# Exploring a minibinder's interface with an SH3b domain-containing protein

Our target is an SH3b domain-containing protein from Alphaproteobacteria.

Target sequence: MKKMPKSTKKMPKRTSLGLFFLLSLFTSFLLSTDLLYGATKRPVPRFVSLRSSEIKMRVGPGREYPVKWVLQRKGLPVKVIAEYDTWRQVECHDGTSGWIHQSLLTGKRTLMVTHEKCRLLSSANRDAHNTAKLTPLTLLPFKLKDCKSGRCYVNAQGTKGWVPKDHVWGLLDNE

Starting minibinder: MSKKKKKLIKFASAIIRESKKKKDETATVHLSKKGALKIQVSNRNKKPSNHAFYRSEEELEALIEKIK

The two are predicted to dock like this:
């Protein structure tokens, strides 16, 4: 049976007043859903960082699940690999994983040094001089737009410079 | 014992000393292959808690100086 009300029998040309009202509601609903969808959509996987210095990582997506680890590093980059409601499944650089509440994460990006011989460079060019030695697990705030030529421009505790992408963790393969 | 390992042991010892200031607590220290310091704190009257520190040698050294 057709889904249309009897009051809409004049549908094809000018449609009844009721059909215009229904069509107006339908188009308004579609516009509203696009706005809501766009405002809440976030890609997976993605990198985020820890908002505070003490973060409970749980075995599952909810406060009822046991704490697996307490992560003790504000600004630590973690990779979001799944979402469930307000919970995010994340992965650390060493393969440690679990669920963290979204309120404990921030979209501010950081890199973490993983190479034993990582150095802060004075330019994006390979013949730049070294300005500082960076030890493993050093955190490096950065902006993704400031990456080029296989290097990223970072802030190493007040000293700015360039680091090779293959010396750090915190970038997706396509970044 | 390498210089790097001595520094990590010094850092772990300082964290264990802070844990021992609390009655009925014990701390077990583990270093992951990728250099993250991991500590399990146990208390007879509470569930154990596992702590993962993702801190550089310099940051651990600075933390120890603040504790002194």
């Amino acid at each position: 049976m057709k889904k249309m009300p009897k009051s809409t029998k004049k549908m094809p040309k000018r449609t009844s007043l009721g059909l215009f009202f229904l069509l107006s509601l339908f188009t308004s609903f579609l516009l509203s859903t696009d706005l809501l969808y766009g405002a809440t959509k976030r890609p997976v996987p993605r990198f985020v960082s820890l908002r505070s210095s003490e973060i409970k990582m749980r075995v599952g997506p909810g406060r009822e699940y046991p704490v697996k680890w307490v992560l003790q590093r504000k600004g630590l980059p973690v990779k979001v690999i799944a979402e469930y409601d307000t919970w995010r499944q994340v992965e650390c650089h060493d393969g440690t994983s679990g669920w963290i509440h979204q309120s404990l994460l921030t979209g501010k990006r950081t890199l973490m040094v993983t190479h034993e011989k990582c150095r802060l460079l004075s330019s994006a060019n390979r013949d730049a001089h070294n300005t500082a030695k960076l030890t493993p697990l050093t955190l490096l705030p950065f902006k993704l737009k400031d990456c080029k030529s296989g290097r990223c421009y970072v802030n190493a505790q007040g000293t700015k410079g360039w680091v090779p992408k293959d010396h750090v963790w915190g970038l997706l393969d396509n970044e | 014992m390498s210089k790097k390992k001595k520094k990590l042991i010094k850092f772990a010892s300082a964290i264990i000393r802070e844990s021992k200031k609390k009655k009925d607590e014990t701390a077990t220290v583990h270093l992951s292959k990728k250099g993250a310091l991991k500590i399990q704190v146990s208390n007879r009257n509470k569930k154990p808690s596992n702590h993962a520190f993702y801190r550089s040698e310099e940051e651990l050294e600075a933390l120890i100086e603040k504790i002194k």

Every structure and every change in binding we discuss is a computer prediction, and none has been measured.

## Trial 1: R55L

We begin with R55L, which is predicted to boost binding greatly. Position 55 lies in a binder loop just after the third strand. The original arginine hydrogen-bonds to the backbone of the target's Gln72 and rests against the target's Arg73. Leucine gives up that bond and only brushes Gln72, Arg73, Pro136 and Leu137. Elsewhere, the binder's Lys4 gains a hydrogen bond to the backbone of Pro136.

Why would a looser contact help? One plausible reading is that the arginine crowded its positive charge against that of Arg73, while leucine is uncharged and better suited to the nonpolar neighbors. R55L goes into the working design.

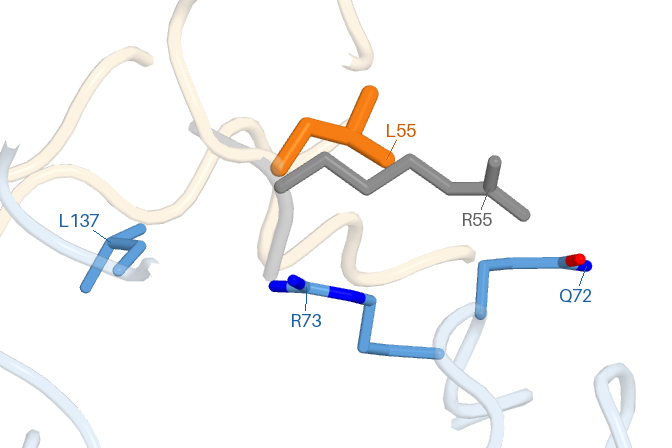
R55L is shown with the old side chain in gray, the new one in orange, and the target's Gln72, Arg73 and Leu137 in blue. Dashes in these pictures mark polar contacts in a single prediction; the text counts only contacts that most of the models share.

## Trial 2: Y54L

One residue earlier in the loop, Y54L is predicted to be severely damaging. The binder's Tyr54 nestles among the target's Arg73, Leu76, Cys92, His93 and Asp94. Its backbone hydrogen-bonds to Arg73, and it also forms hydrogen bonds with Asp94 and Thr96.

With leucine, the binder has no reliably predicted placement, so we cannot describe new contacts. Leucine is shorter and has neither ring nor hydroxyl, which suggests that hydrophobicity alone does not satisfy this partly polar pocket. We keep tyrosine.

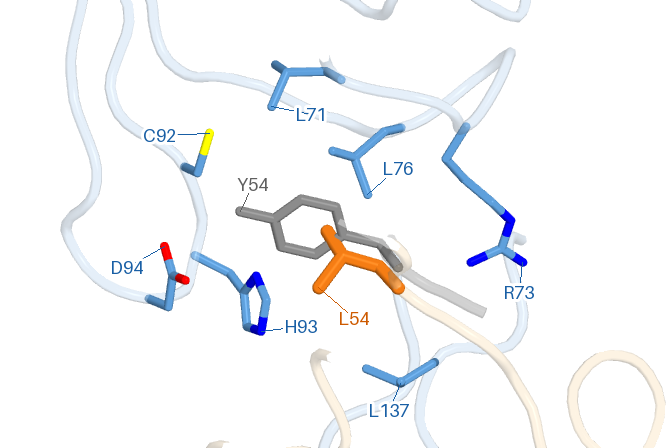
Y54L is shown among the target's residues, including Arg73, Leu76, Cys92, His93 and Asp94.

## Trial 3: A36L+N50L

The pair A36L+N50L scores far below the working design. Ala36, on the binder's second strand, just grazes the target's Asp94. Asn50, on the third strand, lies against Trp69, hydrogen-bonds to the backbone of Lys68, and pairs backbone to backbone with Val70.

The variant yields no trustworthy complex. Leucine could be too bulky at position 36, or the polar side chain could be missed at position 50. We cannot separate these possibilities, and neither substitution is retained.

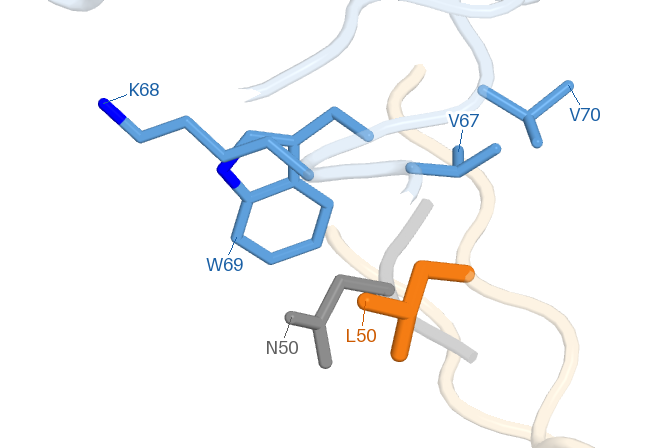
The N50L substitution appears beside the target's Val67, Lys68, Trp69 and Val70.

## Trial 4: Y54M

With Y54M, predicted binding is much weaker. Methionine is flexible and can often adapt to a hydrophobic pocket, yet here the binder's position on the target becomes uncertain. Its side chain offers no flat ring to set among the target's Arg73, Leu76 and His93, and no hydroxyl for Asp94 or Thr96. Flexibility apparently cannot replace those features, and Tyr54 stays.

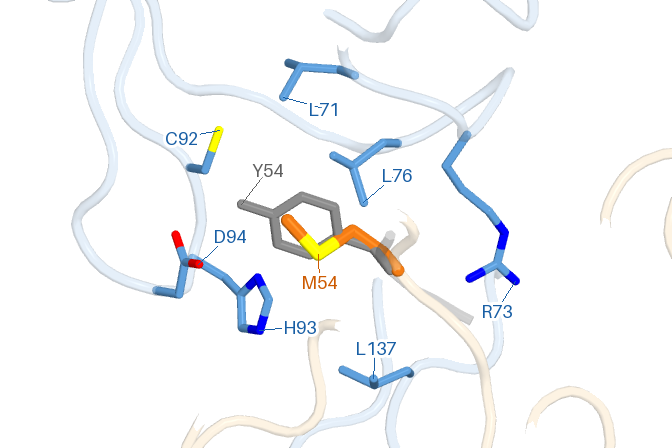
Y54M is drawn with nearby target residues, including Leu71, Arg73, Leu76, His93 and Asp94.

## Trial 5: L55I+E59Q

L55I+E59Q is predicted to be strongly deleterious. The binder's Leu55 makes only glancing contacts, whereas Glu59, on its second helix, leans against the target's Arg73 and forms a salt bridge with it.

No dependable arrangement emerges for this variant. Glutamine has about the shape of glutamate but lacks the charge for that bridge. Isoleucine, meanwhile, branches close to the backbone and might strain the loop. Either could be responsible, and we set both aside.

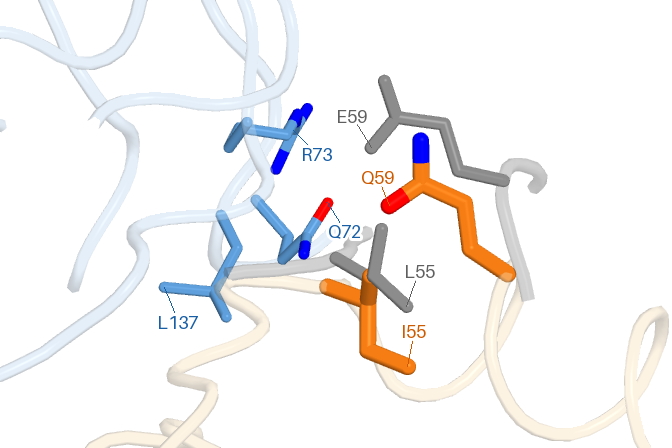
L55I+E59Q is shown with the target's Gln72, Arg73 and Leu137.

## Trial 6: K34N

The substitution K34N is predicted to diminish binding sharply. Lys34 sits in the loop between the binder's first and second strands. It lies along the target's His93 and Asp94 and is hydrogen-bonded to His93, with the backbones of both residues taking part.

Asparagine leaves us without a credible bound structure. We tend to think of lysine as a charge, but it is also a long carbon chain, and asparagine may be too short to cover the same surface. The working design keeps Lys34.

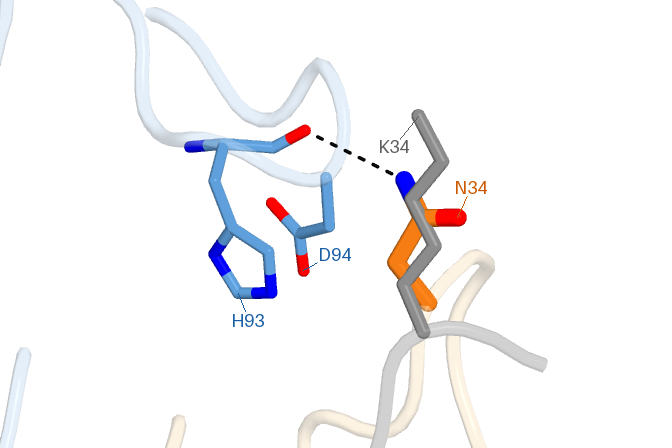
K34N is shown next to the target's His93 and Asp94.

## Trial 7: Y54R

Y54R scores well below the working design, by a large margin. On paper, arginine could pair with the target's Asp94, but the prediction settles on no clear binding mode. Where the binder's tyrosine lays a neutral ring against Arg73 and Leu76, arginine would bring a positive charge close to another one and into partly nonpolar surroundings. That mismatch is a possible cause, and we again keep tyrosine.

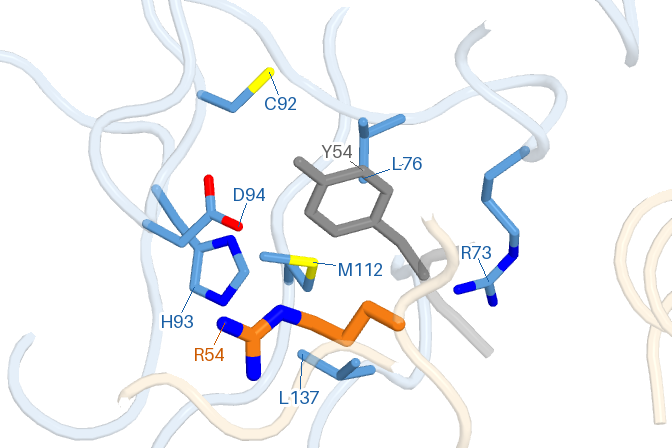
The Y54R variant is laid onto the earlier design's pose, with target residues including Arg73, Leu76, His93 and Asp94.

## Trial 8: S32D

On the binder's first strand, S32D is predicted to be highly damaging. Ser32 is only at the fringe of the interface, in faint contact with the target's Asp94, yet with aspartate the complex can no longer be modelled with confidence.

The likely problem is repulsion between neighboring carboxylates. A residue that contributes little contact can still be a poor place for a charge. Serine remains.

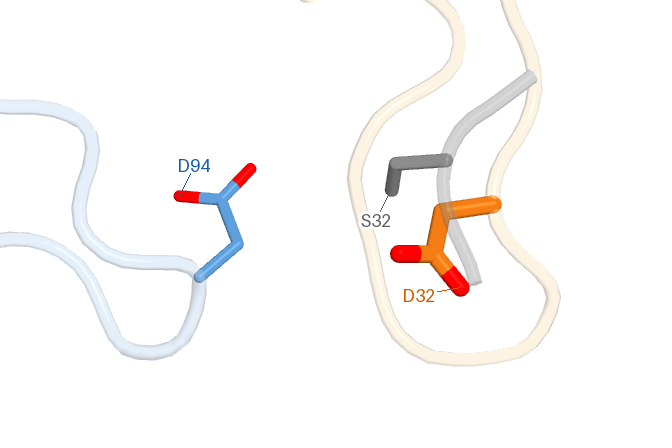
S32D is drawn beside the target's Asp94.

## Trial 9: A36V

A36V is predicted to be beneficial. On the binder's second strand, alanine scarcely reaches the target's Asp94, while valine sits snugly against it. The extra methyl groups seem to fill a small gap without adding charge, and valine's branched shape also suits a strand.

Remember that leucine here belonged to a pair with much weaker predicted binding, so we cannot assume that still more bulk would help. We carry A36V forward.

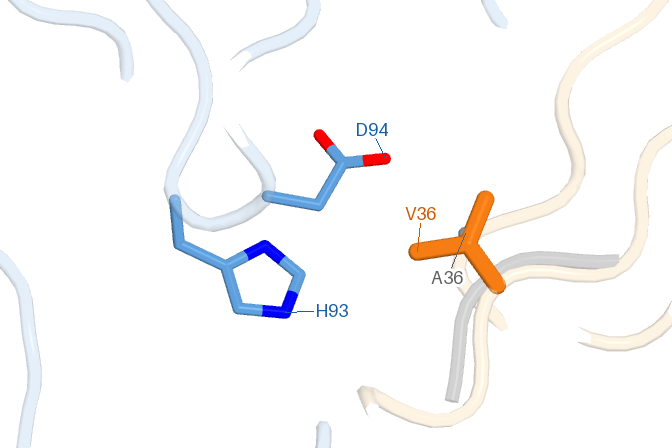
A36V is shown with the target's His93 and Asp94.

## Trial 10: K38R+N50L

For K38R+N50L, predicted binding is far weaker. Lys38, on the binder's second strand, rests on the target's Trp69, forms a salt bridge with Asp94 and hydrogen-bonds to Thr96. Arginine preserves all of that. Leucine at position 50 keeps the contact with Trp69 and the backbone pairing with Val70, but loses the hydrogen bond to the backbone of Lys68. The binder's Lys34 also slips away from His93.

These modest changes do not readily explain so large a drop. N50L has now appeared in two unfavorable pairs, which raises suspicion without isolating its effect. Both substitutions are dropped.

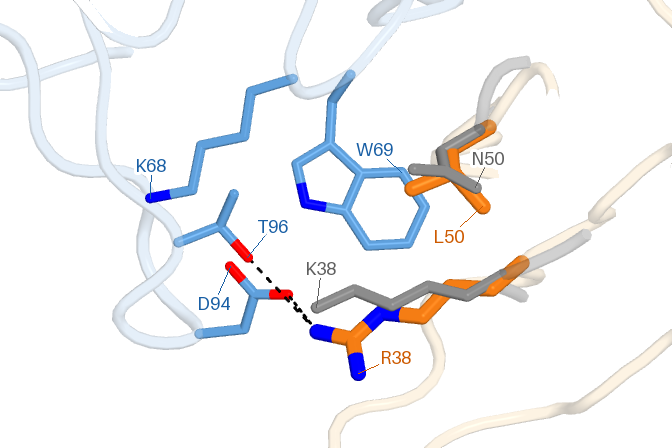
K38R+N50L is shown with the target's Lys68, Trp69, Asp94 and Thr96.

## Trial 11: K47I+Y54H

Together, K47I+Y54H are predicted to be very deleterious. Lys47, in a binder loop, makes only slight contact with the target's Pro66, whereas Tyr54 fills the pocket beside Arg73. The variant cannot be placed on the target with any assurance.

Histidine has a ring, but a smaller one that may not reach Asp94 and Thr96 as tyrosine does. Given the earlier trials, position 54 is the natural suspect, although K47I may contribute. The working design is unchanged.

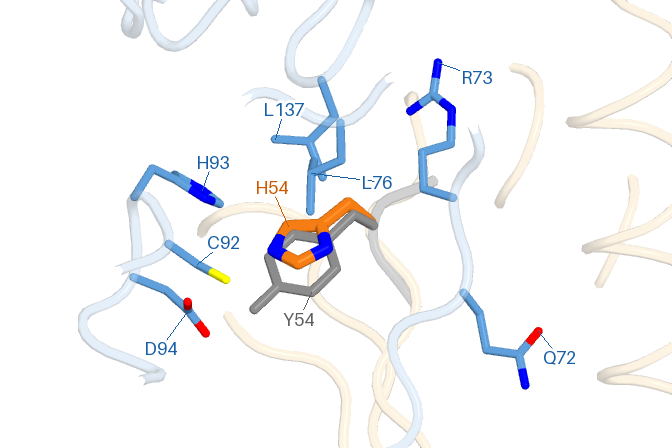
The Y54H substitution, with its variant laid onto the earlier design's pose, appears among target residues including Arg73, Leu76, His93 and Asp94.

## Trial 12: F53Y

Adding a hydroxyl through F53Y is predicted to be advantageous. Position 53 is on the binder's third strand, and both phenylalanine and tyrosine lie against the target's Gln72. No new hydrogen bond appears, and the binder's Lys34 actually loses its close fit against His93.

So the contacts do not account for the gain. Perhaps a ring with a polar tip is more comfortable in these polar surroundings. F53Y joins the working design.

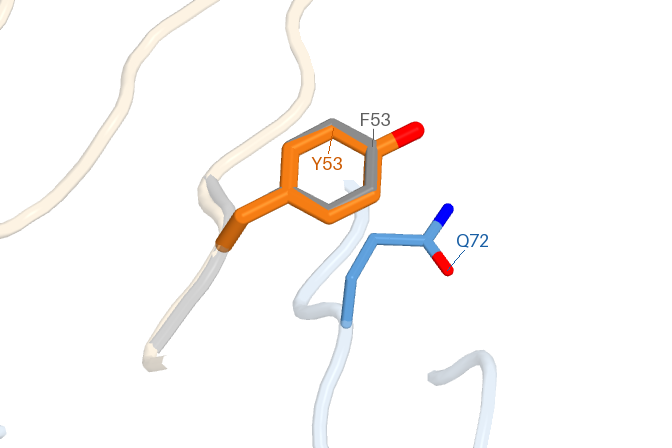
F53Y is shown alongside the target's Gln72.

## Trial 13: Y53N

At the same position, Y53N is predicted to weaken binding drastically. Asparagine hardly reaches the target's Gln72. The binder's His51 now rests against Gln72 but no longer hydrogen-bonds to it, and the binder's Ser56 loses its snug contact with Thr138.

Taking phenylalanine, tyrosine and asparagine together, we can infer that the broad aromatic surface matters here and that polarity alone cannot stand in for it. Tyr53 stays.

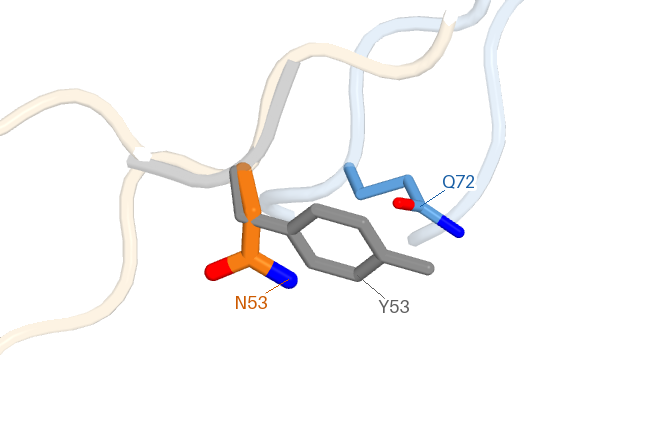
Y53N is drawn with the target's Gln72.

## Trial 14: S56N

S56N scores below the working design. Ser56, in the loop leading into the binder's second helix, sits against the target's Thr138. Asparagine hydrogen-bonds to Thr138 and presses against Leu137, which looks attractive locally.

But look at the neighbors. The binder's Tyr54 loses its hydrogen bond to Thr96, and Glu59 no longer lies closely against Arg73. The larger side chain may gain its contacts by nudging the loop away from more valuable ones. We stay with serine.

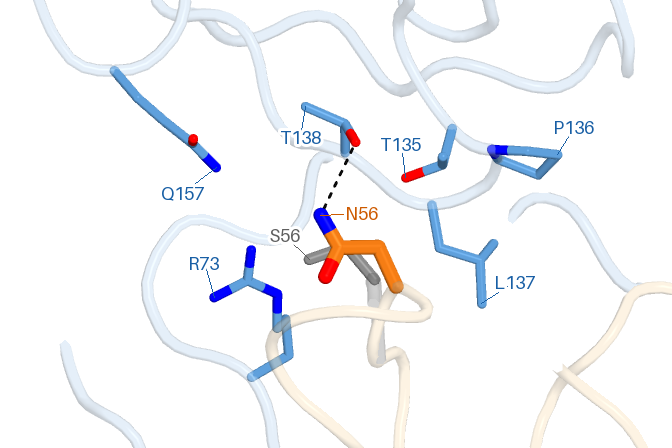
S56N is shown among target residues including Arg73, Thr135, Pro136, Leu137 and Thr138.

## Trial 15: H51Y+L55A

The combination H51Y+L55A is predicted to boost binding. On the binder's third strand, tyrosine keeps histidine's contact with the target's Val70 but gives up the hydrogen bond to Gln72. Alanine at position 55 still skims Arg73, Pro136 and Leu137, though it no longer reaches Gln72. Elsewhere in the binder, Lys34 regains its fit against His93 and a backbone hydrogen bond to it, while Ser56 eases away from Thr138.

A larger ring may cover Val70 better, or a smaller residue may let the loop settle. Neither substitution can take the credit alone, and both enter the working design.

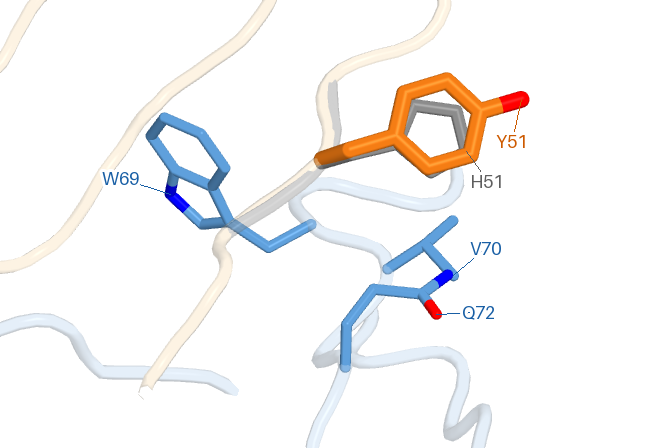
The H51Y substitution is shown with the target's Trp69, Val70 and Gln72.

## Trial 16: A55L+S56N

With A55L+S56N, predicted binding becomes much weaker. Leucine, like the alanine it replaces, touches the target only lightly. Asparagine turns the faint contacts of the binder's Ser56 into a close fit against the target's Leu137 and a hydrogen bond to Thr138.

As with S56N alone, Tyr54 loses its bond to Thr96 and Glu59 loosens against Arg73. This time the binder's Lys4 also loses its bond to the backbone of Pro136. The repeated pattern suggests that asparagine disturbs the loop, though leucine may add to the cost. We keep Ala55 and Ser56.

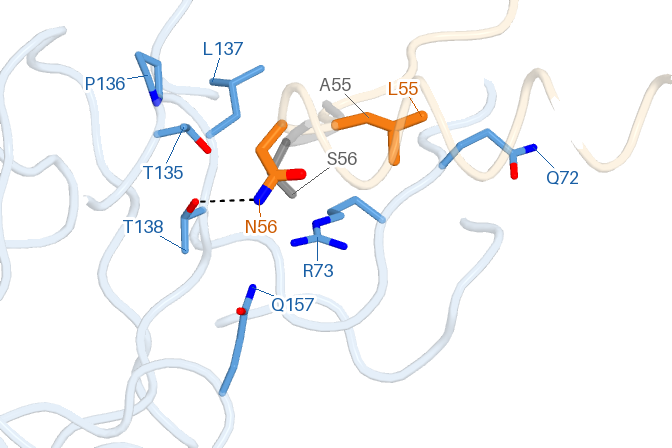
A55L+S56N is drawn with target residues including Gln72, Arg73, Pro136, Leu137 and Thr138.

## Trial 17: K34Y

K34Y is predicted to be neutral. Tyrosine in this binder loop lies against the target's His93 and Asp94, as lysine does, but the hydrogen bonds to His93 disappear.

Compare that with asparagine at this position. A side chain large enough to cover the surface appears to matter more than positive charge, and the ring may compensate for the lost bonds. With no clear gain, Lys34 remains.

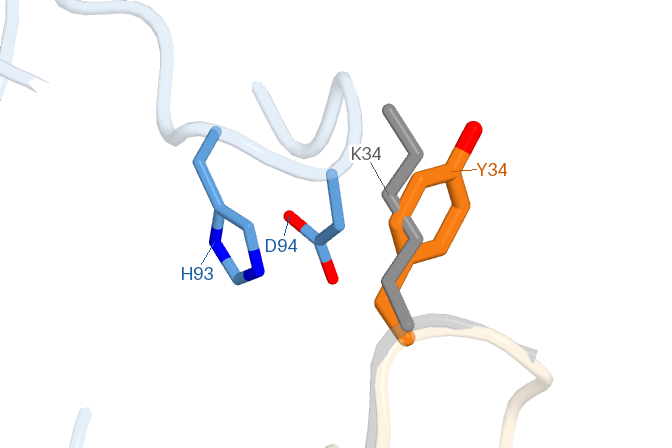
K34Y is shown beside the target's His93 and Asp94.

## The final design

The best design overall is the one from trial 15, which differs from the start by A36V+H51Y+F53Y+L55A. Its predicted binding is far stronger than that of the starting minibinder, and its interface is modelled with confidence.

Final sequence: MSKKKKKLIKFASAIIRESKKKKDETATVHLSKKGVLKIQVSNRNKKPSNYAYYASEEELEALIEKIK

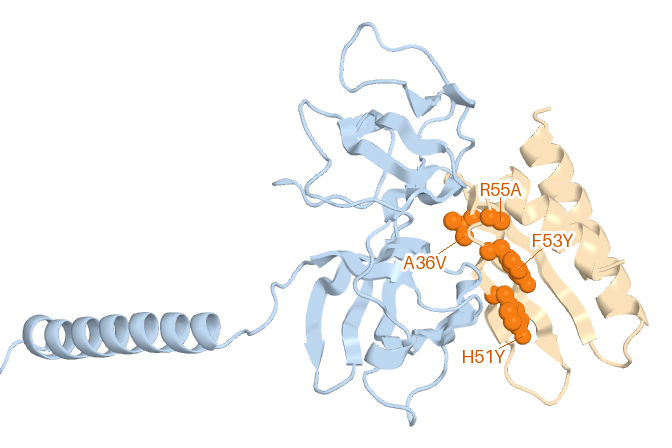
The whole final complex is shown with the target in pale blue, the binder in pale orange, and side chains that differ from the start as orange spheres.

## What this target wants from a binder

The predictions favor a binder strand that pairs with the edge of the target's strand, with Asn50 and Ala52 making backbone hydrogen bonds to Val70 and Gln72 and lying against Trp69. Along that strand, they favor an aromatic residue at position 53, preferably tyrosine, against Gln72. Tyr51 over Val70 is also compatible, though its benefit is seen only together with Ala55. The clearest preference is for the binder's Tyr54, whose ring and hydroxyl suit the pocket around the target's Arg73, Leu76 and Asp94.

Around the target's His93 and Asp94, the favored binder has a large side chain at position 34, valine at 36, and Lys38 supplying a salt bridge. Near Arg73, it has an uncharged residue such as alanine or leucine at 55, a small serine at 56, and Glu59 as the opposite charge. The binder's Glu57 and Glu58 against Thr135, and its Lys4 at Pro136, complete the modelled interface.

The predictions argue against replacing Tyr54, putting asparagine at binder position 34, 53 or 56, and placing like charges together, whether aspartate at 32 near the target's Asp94 or arginine at 55 near its Arg73. They also counsel caution with leucine at 50, and with any new contact that comes at the expense of those around Tyr54.